Side-chain substitutions in a minibinder against FliE

The target is the flagellar hook-basal body complex protein FliE, from Archaea.

Target sequence: MTPIILVVGMPGCGKSTFIEEALRFGYASISMGDIIREQTRARGLPITKSGEVAQELRKESGIDAIAHLTIPKIKKGRRYIIDGIRGISEVDTFKQHFDSIVIAIHSSPASRFERLRTRGREDDPSTREEFEKRDRRELGFGIGDAIALADVMMINDNGIATFQRQAQLCLSEIGSYEDTKDR

Starting binder sequence: MLMFFNKNPERFYRAAIRVFAKYAKSPEELERKKRQLKEYVEKGDYYGLAAAVQAQFMAFARRE

Here is the predicted structure of the unmutated complex.
């Protein structure tokens, strides 16, 4: 019986690399950001309004509203990794419905800033001041509690290849339930 | 550094060896690494085991 994976981390920590490894292990990925975009489109609104839609959903139905919308997407007989978790309240909601393992990914603020600056998406911070404001906002959502209380902590500060091997170890350990012929 | 504090150190060891098998350059290297890591498990030195595994992942990465 394989738990669902709840992956958490500050912006730029390397979650996408971990998720890519999970896909190679046969996990299905559900992004809570994609759930919000679905809700935005269902309301006839442009994707640029996704932030407002998320705020409205949380105001109407609670801080864990998007987690509740995500739960019906999780089907028996599949392995899932959940991306886009903003805080401990959402983690608690998933744990009430599923056997779950929380995996926190950490990189130093310096490393995370450089990754975001190099990535250079329109919404990525380009100055340290913008980066620090974004971190404060994410912490305000409760992600720090989710990270501190995680079952597994992975440090991503020694290059992508090292982190990929760490991810492979982590996923192999979790997946050992299917390898009941363990040595 | 990977800090996987499960309640089964033997499973952590076996998971690490499965990854090592992908990157070891020979069966002889793999067996040497298995022996080295097994010593930590036998001593109950979980932090030593985790540190050794991390160091080896970095060594494999440097070869690429």
């Amino acid at each position: 019986m394989t738990p669902i994976i709840l992956v958490v981390g500050m912006p730029g920590c390397g979650k996408s690399t971990f998720i890519e490894e999970a896909l190679r292990f046969g996990y299905a990925s559900i992004s809570m950001g994609d759930i919000i975009r679905e809700q935005t489109r269902a309301r006839g609104l442009p994707i640029t309004k996704s932030g407002e839609v998320a705020q409205e959903l949380r105001k109407e139905s609670g801080i864990d509203a998007i987690a509740h919308l995500t739960i019906p997407k999780i089907k028996k007989g599949r392995r899932y990794i959940i991306d886009g978790i903003r805080g401990i309240s959402e983690v608690d909601t998933f744990k009430q419905h599923f056997d779950s393992i929380v995996i926190a990914i950490h990189s130093s603020p310096a490393s995370r800033f450089e990754r975001l600056r190099t990535r250079g998406r329109e919404d990525d911070p380009s100055t340290r001041e913008e980066f620090e404001k974004r971190d404060r906002r994410e912490l305000g959502f409760g992600i720090g509690d989710a990270i501190a209380l995680a079952d597994v902590m992975m440090i991503n500060d020694n290059g992508i290849a090292t982190f990929q091997r760490q991810a492979q170890l982590c996923l192999s350990e979790i997946g050992s339930y299917e390898d009941t012929k363990d040595r | 550094m990977l800090m996987f504090f499960n309640k089964n150190p033997e499973r952590f060891y076996r998971a690490a060896i499965r990854v090592f098998a992908k990157y070891a350059k020979s069966p002889e290297e793999l067996e040497r690494k298995k022996r080295q890591l097994k010593e930590y498990v036998e001593k109950g030195d979980y932090y030593g085991l985790a540190a050794a595994v991390q160091a080896q992942f970095m060594a494999f990465a440097r070869r690429e």

All structures and outcomes described here are computed predictions, not measurements.

The first trial mutates binder Asn6 to Phe, at a loop position with no steady target contact. The variant ranks worse than the starting design, which remains the template, the best design so far. No reliable pose is predicted; perhaps the loop favors a small polar residue.

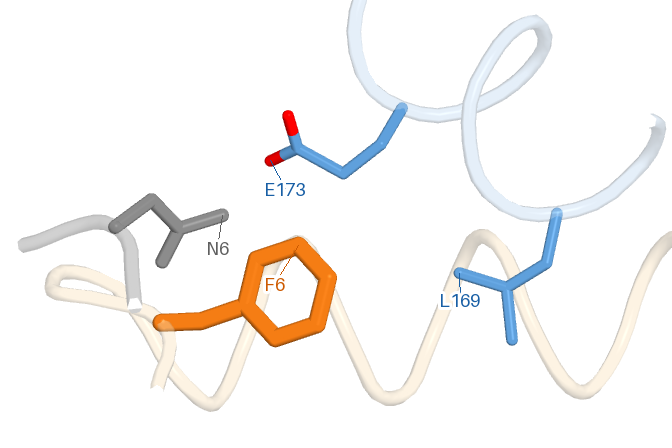
Asn6 to Phe, overlaid on the earlier pose near target Leu169 and Glu173, with the old side chain gray, the new one orange and target residues blue. The close-ups each come from a single predicted structure, whose polar contacts are dashed; the discussion ignores those that don't recur across predictions.

The second trial changes Ala16 to Ile in the binder's first helix, where alanine only grazes target Leu169. The mutation is predicted to be deleterious. The binder cannot be placed with confidence, possibly because the branched side chain crowds its neighbors.

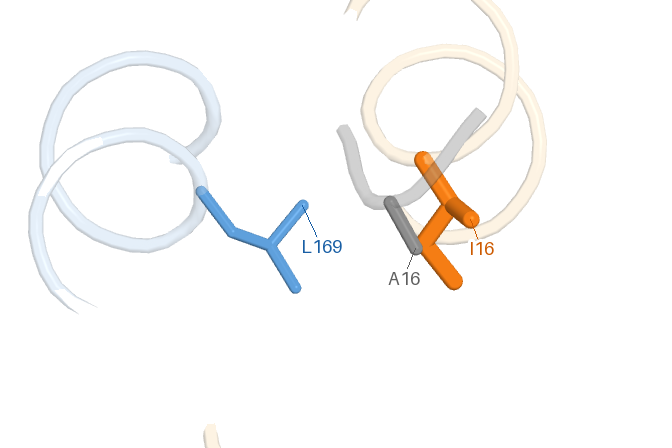
Ala16 to Ile beside target Leu169.

In the third trial, Leu2 to Ile alters a residue of the binder's strand that rests against target Met154 and Leu169. The variant ranks far better and becomes the template. Ile2 keeps both contacts and adds target Val152 and Cys170. Nearby, the backbone of binder Met1 gains a hydrogen bond to target Gln166, while binder Phe5 pairs its backbone with target Asp151 and packs against Met153. Moving the branch closer to the backbone probably suits both the strand conformation and the shape of this hydrophobic patch.

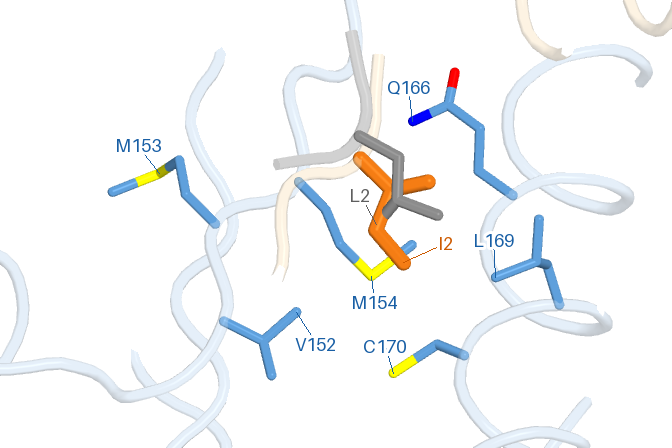
Leu2 to Ile among target Val152, Met154, Leu169 and Cys170.

The fourth trial combines Ile2 to Phe, Tyr23 to Gln and Met58 to Lys. Ile2 occupies the patch just described, Tyr23 in the first helix lies against target Arg165 and hydrogen-bonds to Gln168, and Met58 in the third helix touches target Asn158 and Thr162. The set is expected to hurt greatly. No dependable pose emerges. Phenylalanine may overfill the patch, but its effect cannot be separated from the others.

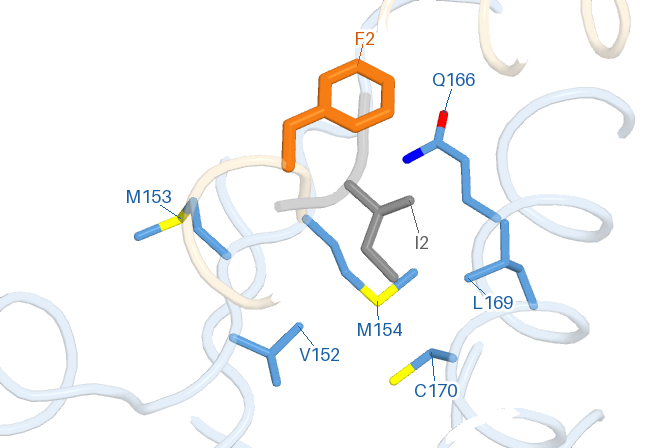
Ile2 to Phe, overlaid on the earlier pose near target Val152, Met154, Leu169 and Cys170.

The fifth trial makes Phe5 to Ala, Arg14 to Lys and Lys22 to Glu. The loop residue Phe5 contacts target Asp151 and Met153; in the first helix, Arg14 has no steady partner and Lys22 just brushes target Gln168. This combination ranks far worse. Its placement is uncertain, and lost packing at position 5 is only one possible cause.

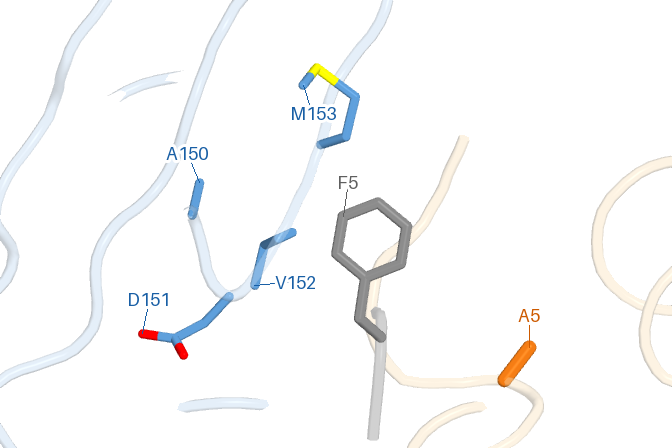
Phe5 to Ala, overlaid on the earlier pose near target Asp151 and Met153.

The sixth trial, Glu64 to Phe, replaces the binder's terminal residue, which forms a salt bridge with target Arg165. It is predicted to be strongly deleterious. No confident arrangement results, and since phenylalanine cannot supply the negative charge, loss of the ion pair is a likely reason.

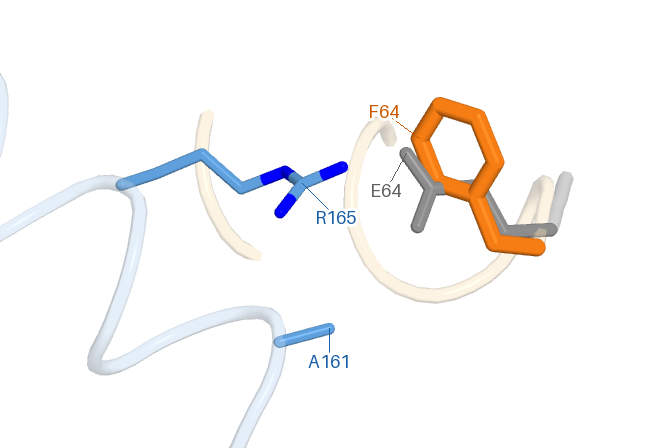
Glu64 to Phe, overlaid on the earlier pose near target Ala161 and Arg165.

Phe12 to Val, Tyr23 to Glu and Phe57 to Lys make up the seventh trial. All are helical positions: Phe12 touches target Leu169, Tyr23 meets target Arg165 and Gln168, and Phe57 covers target Arg165, Gln166 and Leu169. The variant ranks far below the template. It has no reliable pose, plausibly because the target helix loses much of its aromatic cover, though no single mutation can be blamed.

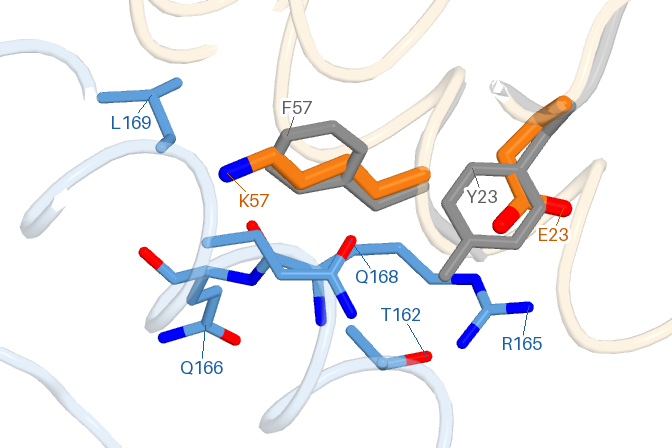
Phe57 to Lys and Tyr23 to Glu, overlaid on the earlier pose near target Arg165, Gln166, Gln168 and Leu169.

The eighth trial mutates Phe5 to Ile, where phenylalanine bonds to the backbone of target Asp151 and packs against both Asp151 and Met153. The mutation is predicted to be beneficial and is carried forward. Ile5 retains the Asp151 interactions without reaching Met153, so the ring appears dispensable. The contacts do not explain the gain, although isoleucine may favor an extended backbone next to the strand.

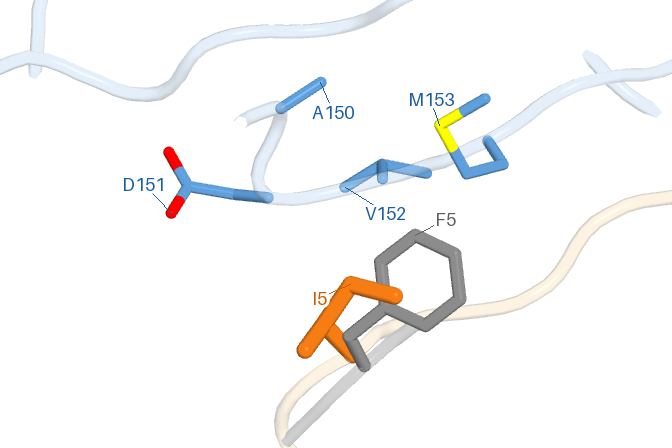
Phe5 to Ile beside target Asp151 and Met153.

In the ninth trial, Met1 to Trp changes the start of the binder's strand, whose backbone hydrogen-bonds to target Ile155 and Gln166. This is expected to hurt severely. The complex is no longer confidently modelled, perhaps because the bulky indole keeps the strand from lying flush with the target.

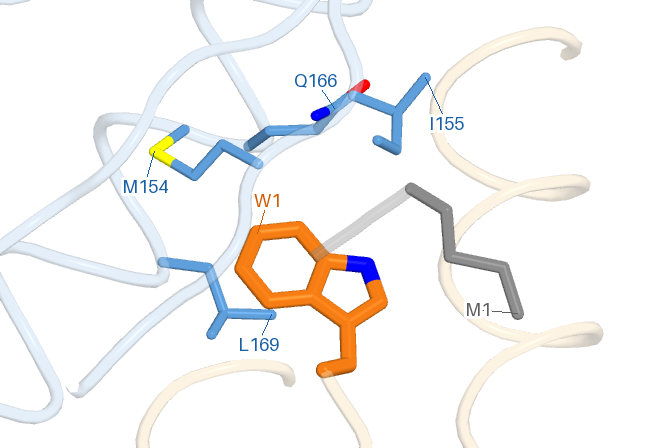
Met1 to Trp, overlaid on the earlier pose near target Met154, Ile155 and Gln166.

The tenth trial makes Ile2 to Val; in the current template, Ile2 contacts target Val152, Met154 and Cys170. The result ranks far worse, with no trustworthy pose. Valine shares isoleucine's branching but is one carbon smaller, whereas leucine shares its size but branches further out. The patch therefore seems to require both the size and the shape of isoleucine.

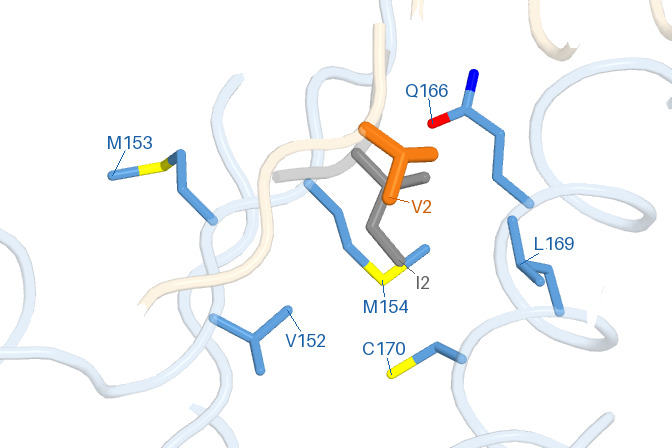
Ile2 to Val among target Val152, Met154 and Cys170.

The eleventh trial changes Met3 to Tyr, at a strand residue whose backbone pairs with target Met153. The mutation is predicted to be highly deleterious. Tyr3 instead lies against target Asp151 and Val152, binder Met1 loses its bonds to target Ile155 and Gln166, and binder Ile2 leaves target Val152. A new backbone hydrogen bond between binder Phe12 and target Glu173 does not compensate. The ring apparently pulls the strand out of alignment.

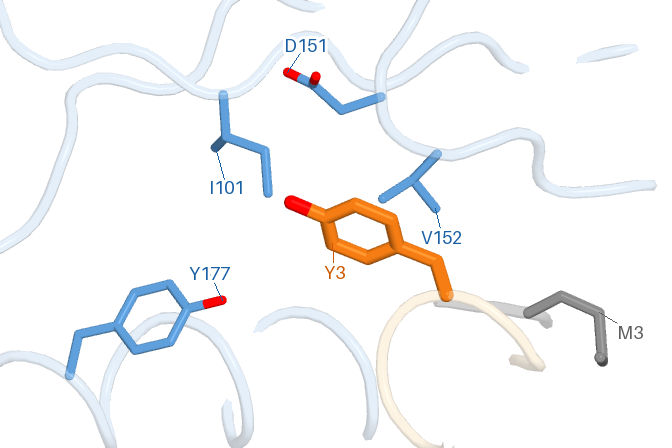
Met3 to Tyr near target Asp151 and Val152, with the old binder overlaid on the new pose.

The twelfth trial joins Ile5 to Lys, Lys25 to Glu and Met58 to Glu. Ile5 pairs with and packs against target Asp151, the loop residue Lys25 has no steady contact, and Met58 touches target Asn158. Together the mutations are expected to help, and all enter the template. Lys5 preserves the Asp151 interactions, Glu25 remains without a partner, and Glu58 meets target Asn158 and Thr162. Binder Phe4 and Phe60 lose their packing against target Cys170 and Arg165, respectively, and binder Gln54 loses a hydrogen bond to target Asn158. Lysine may complement the acidic Asp151, but no salt bridge is modelled there, and the credit belongs to the set.

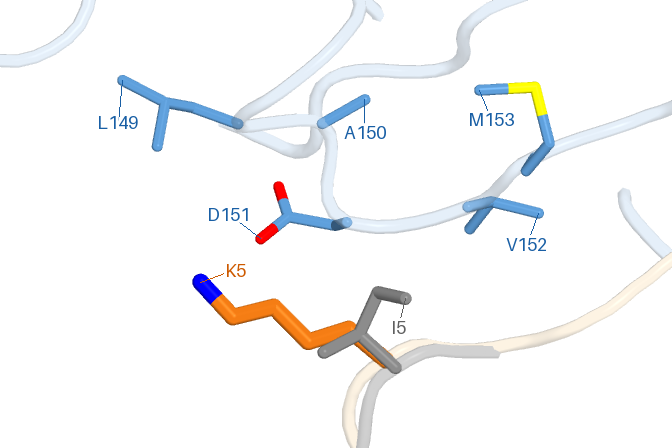
Ile5 to Lys beside target Ala150, Asp151 and Val152.

The thirteenth trial introduces Lys5 to Arg, Asn6 to Leu and Lys22 to Phe. Lys5 engages target Asp151, Asn6 has no lasting contact, and Lys22 scarcely reaches target Gln168. The variant ranks far worse. Without a reliable pose, the contacts cannot show which mutation is responsible.

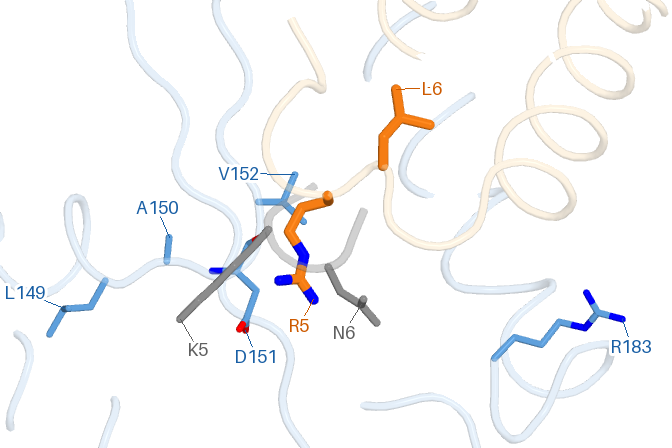
Lys5 to Arg and Asn6 to Leu near target Asp151, Val152 and Arg183.

The fourteenth trial combines Phe4 to Ile, Asn6 to Thr and Phe60 to Gln. The strand residue Phe4 sits against target Val152, Leu169 and Glu173, Asn6 lacks a steady partner, and Phe60 in the third helix grazes target Arg165. The set is predicted to be strongly deleterious. Ile4 keeps only Glu173, Thr6 brushes target Tyr177, Gln60 hydrogen-bonds to Arg165, and binder Arg11 gains contact with target Ser176. Meanwhile, binder Met1 loses its hydrogen bonds and Ile2 leaves target Met154. Removing the Phe4 ring may loosen the whole strand, although that mutation is not tested alone.

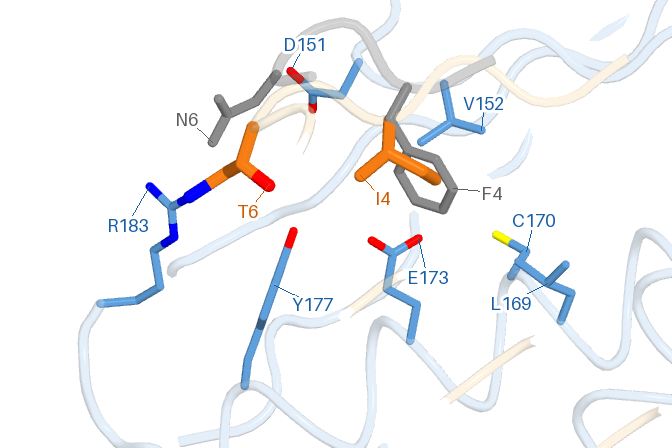
Phe4 to Ile and Asn6 to Thr near target Val152, Leu169, Glu173 and Tyr177.

In the fifteenth trial, Val53 to Leu alters a third-helix residue in marginal contact with target Leu169. It is expected to hurt greatly. The binder's placement becomes uncertain; the larger side chain might disturb packing between its own helices.

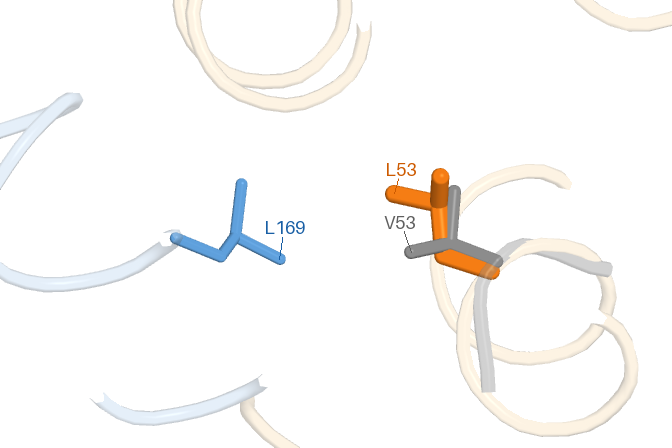
Val53 to Leu beside target Leu169.

The sixteenth trial makes Asn6 to Leu alone, again replacing a loop residue without steady target contact. It ranks far worse and yields no dependable pose, so this mutation could suffice to explain the thirteenth trial. Every variant lacking Asn6 ranks lower, which suggests that asparagine supports the turn between the binder's strand and first helix.

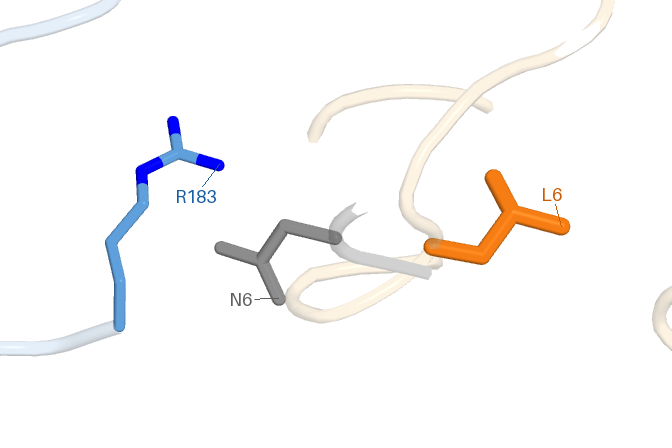
Asn6 to Leu, overlaid on the earlier pose near target Arg183.

The best design is the template from the twelfth trial, which ranks far better than the start and has a confidently predicted interface. Its net mutations are Leu2 to Ile, Phe5 to Lys, Lys25 to Glu and Met58 to Glu.

Final binder sequence: MIMFKNKNPERFYRAAIRVFAKYAESPEELERKKRQLKEYVEKGDYYGLAAAVQAQFEAFARRE

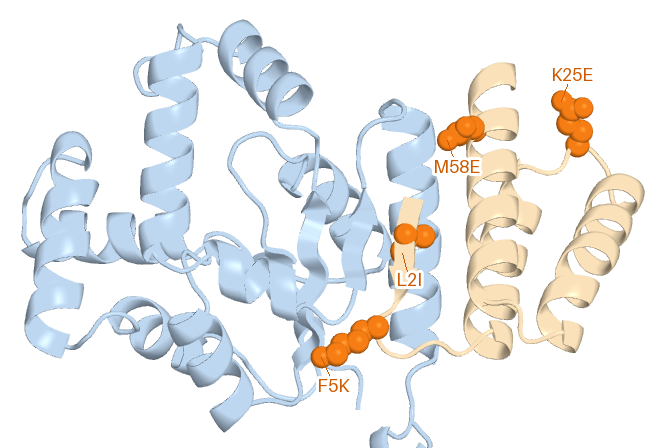
The final complex, with the target pale blue, the binder pale orange and side chains that differ from the start as orange spheres.

The predictions favor a binder whose Met1, Met3 and Lys5 pair through the backbone with target Ile155, Met153 and Asp151. Between them, binder position 2 is best served by isoleucine against target Val152, Met154 and Cys170, with the Phe4 ring alongside. Position 5 accepts isoleucine or, in the combination tested, lysine. Along the target helix from Arg165 to Leu169, the favored design keeps the aromatic Phe12, Tyr23 and Phe57 and the smaller hydrophobic Ala15 and Val19. Salt bridges flank this surface, from binder Glu64 to target Arg165 and from binder Arg11 to target Glu173.

Within the binder, the predictions disfavor large aromatic residues at positions 1 and 3, leucine or valine at position 2, and loss of the acid at position 64. They also disfavor hydrophobic replacements for Asn6 and larger side chains at Ala16 and Val53, even though these residues hardly touch the target.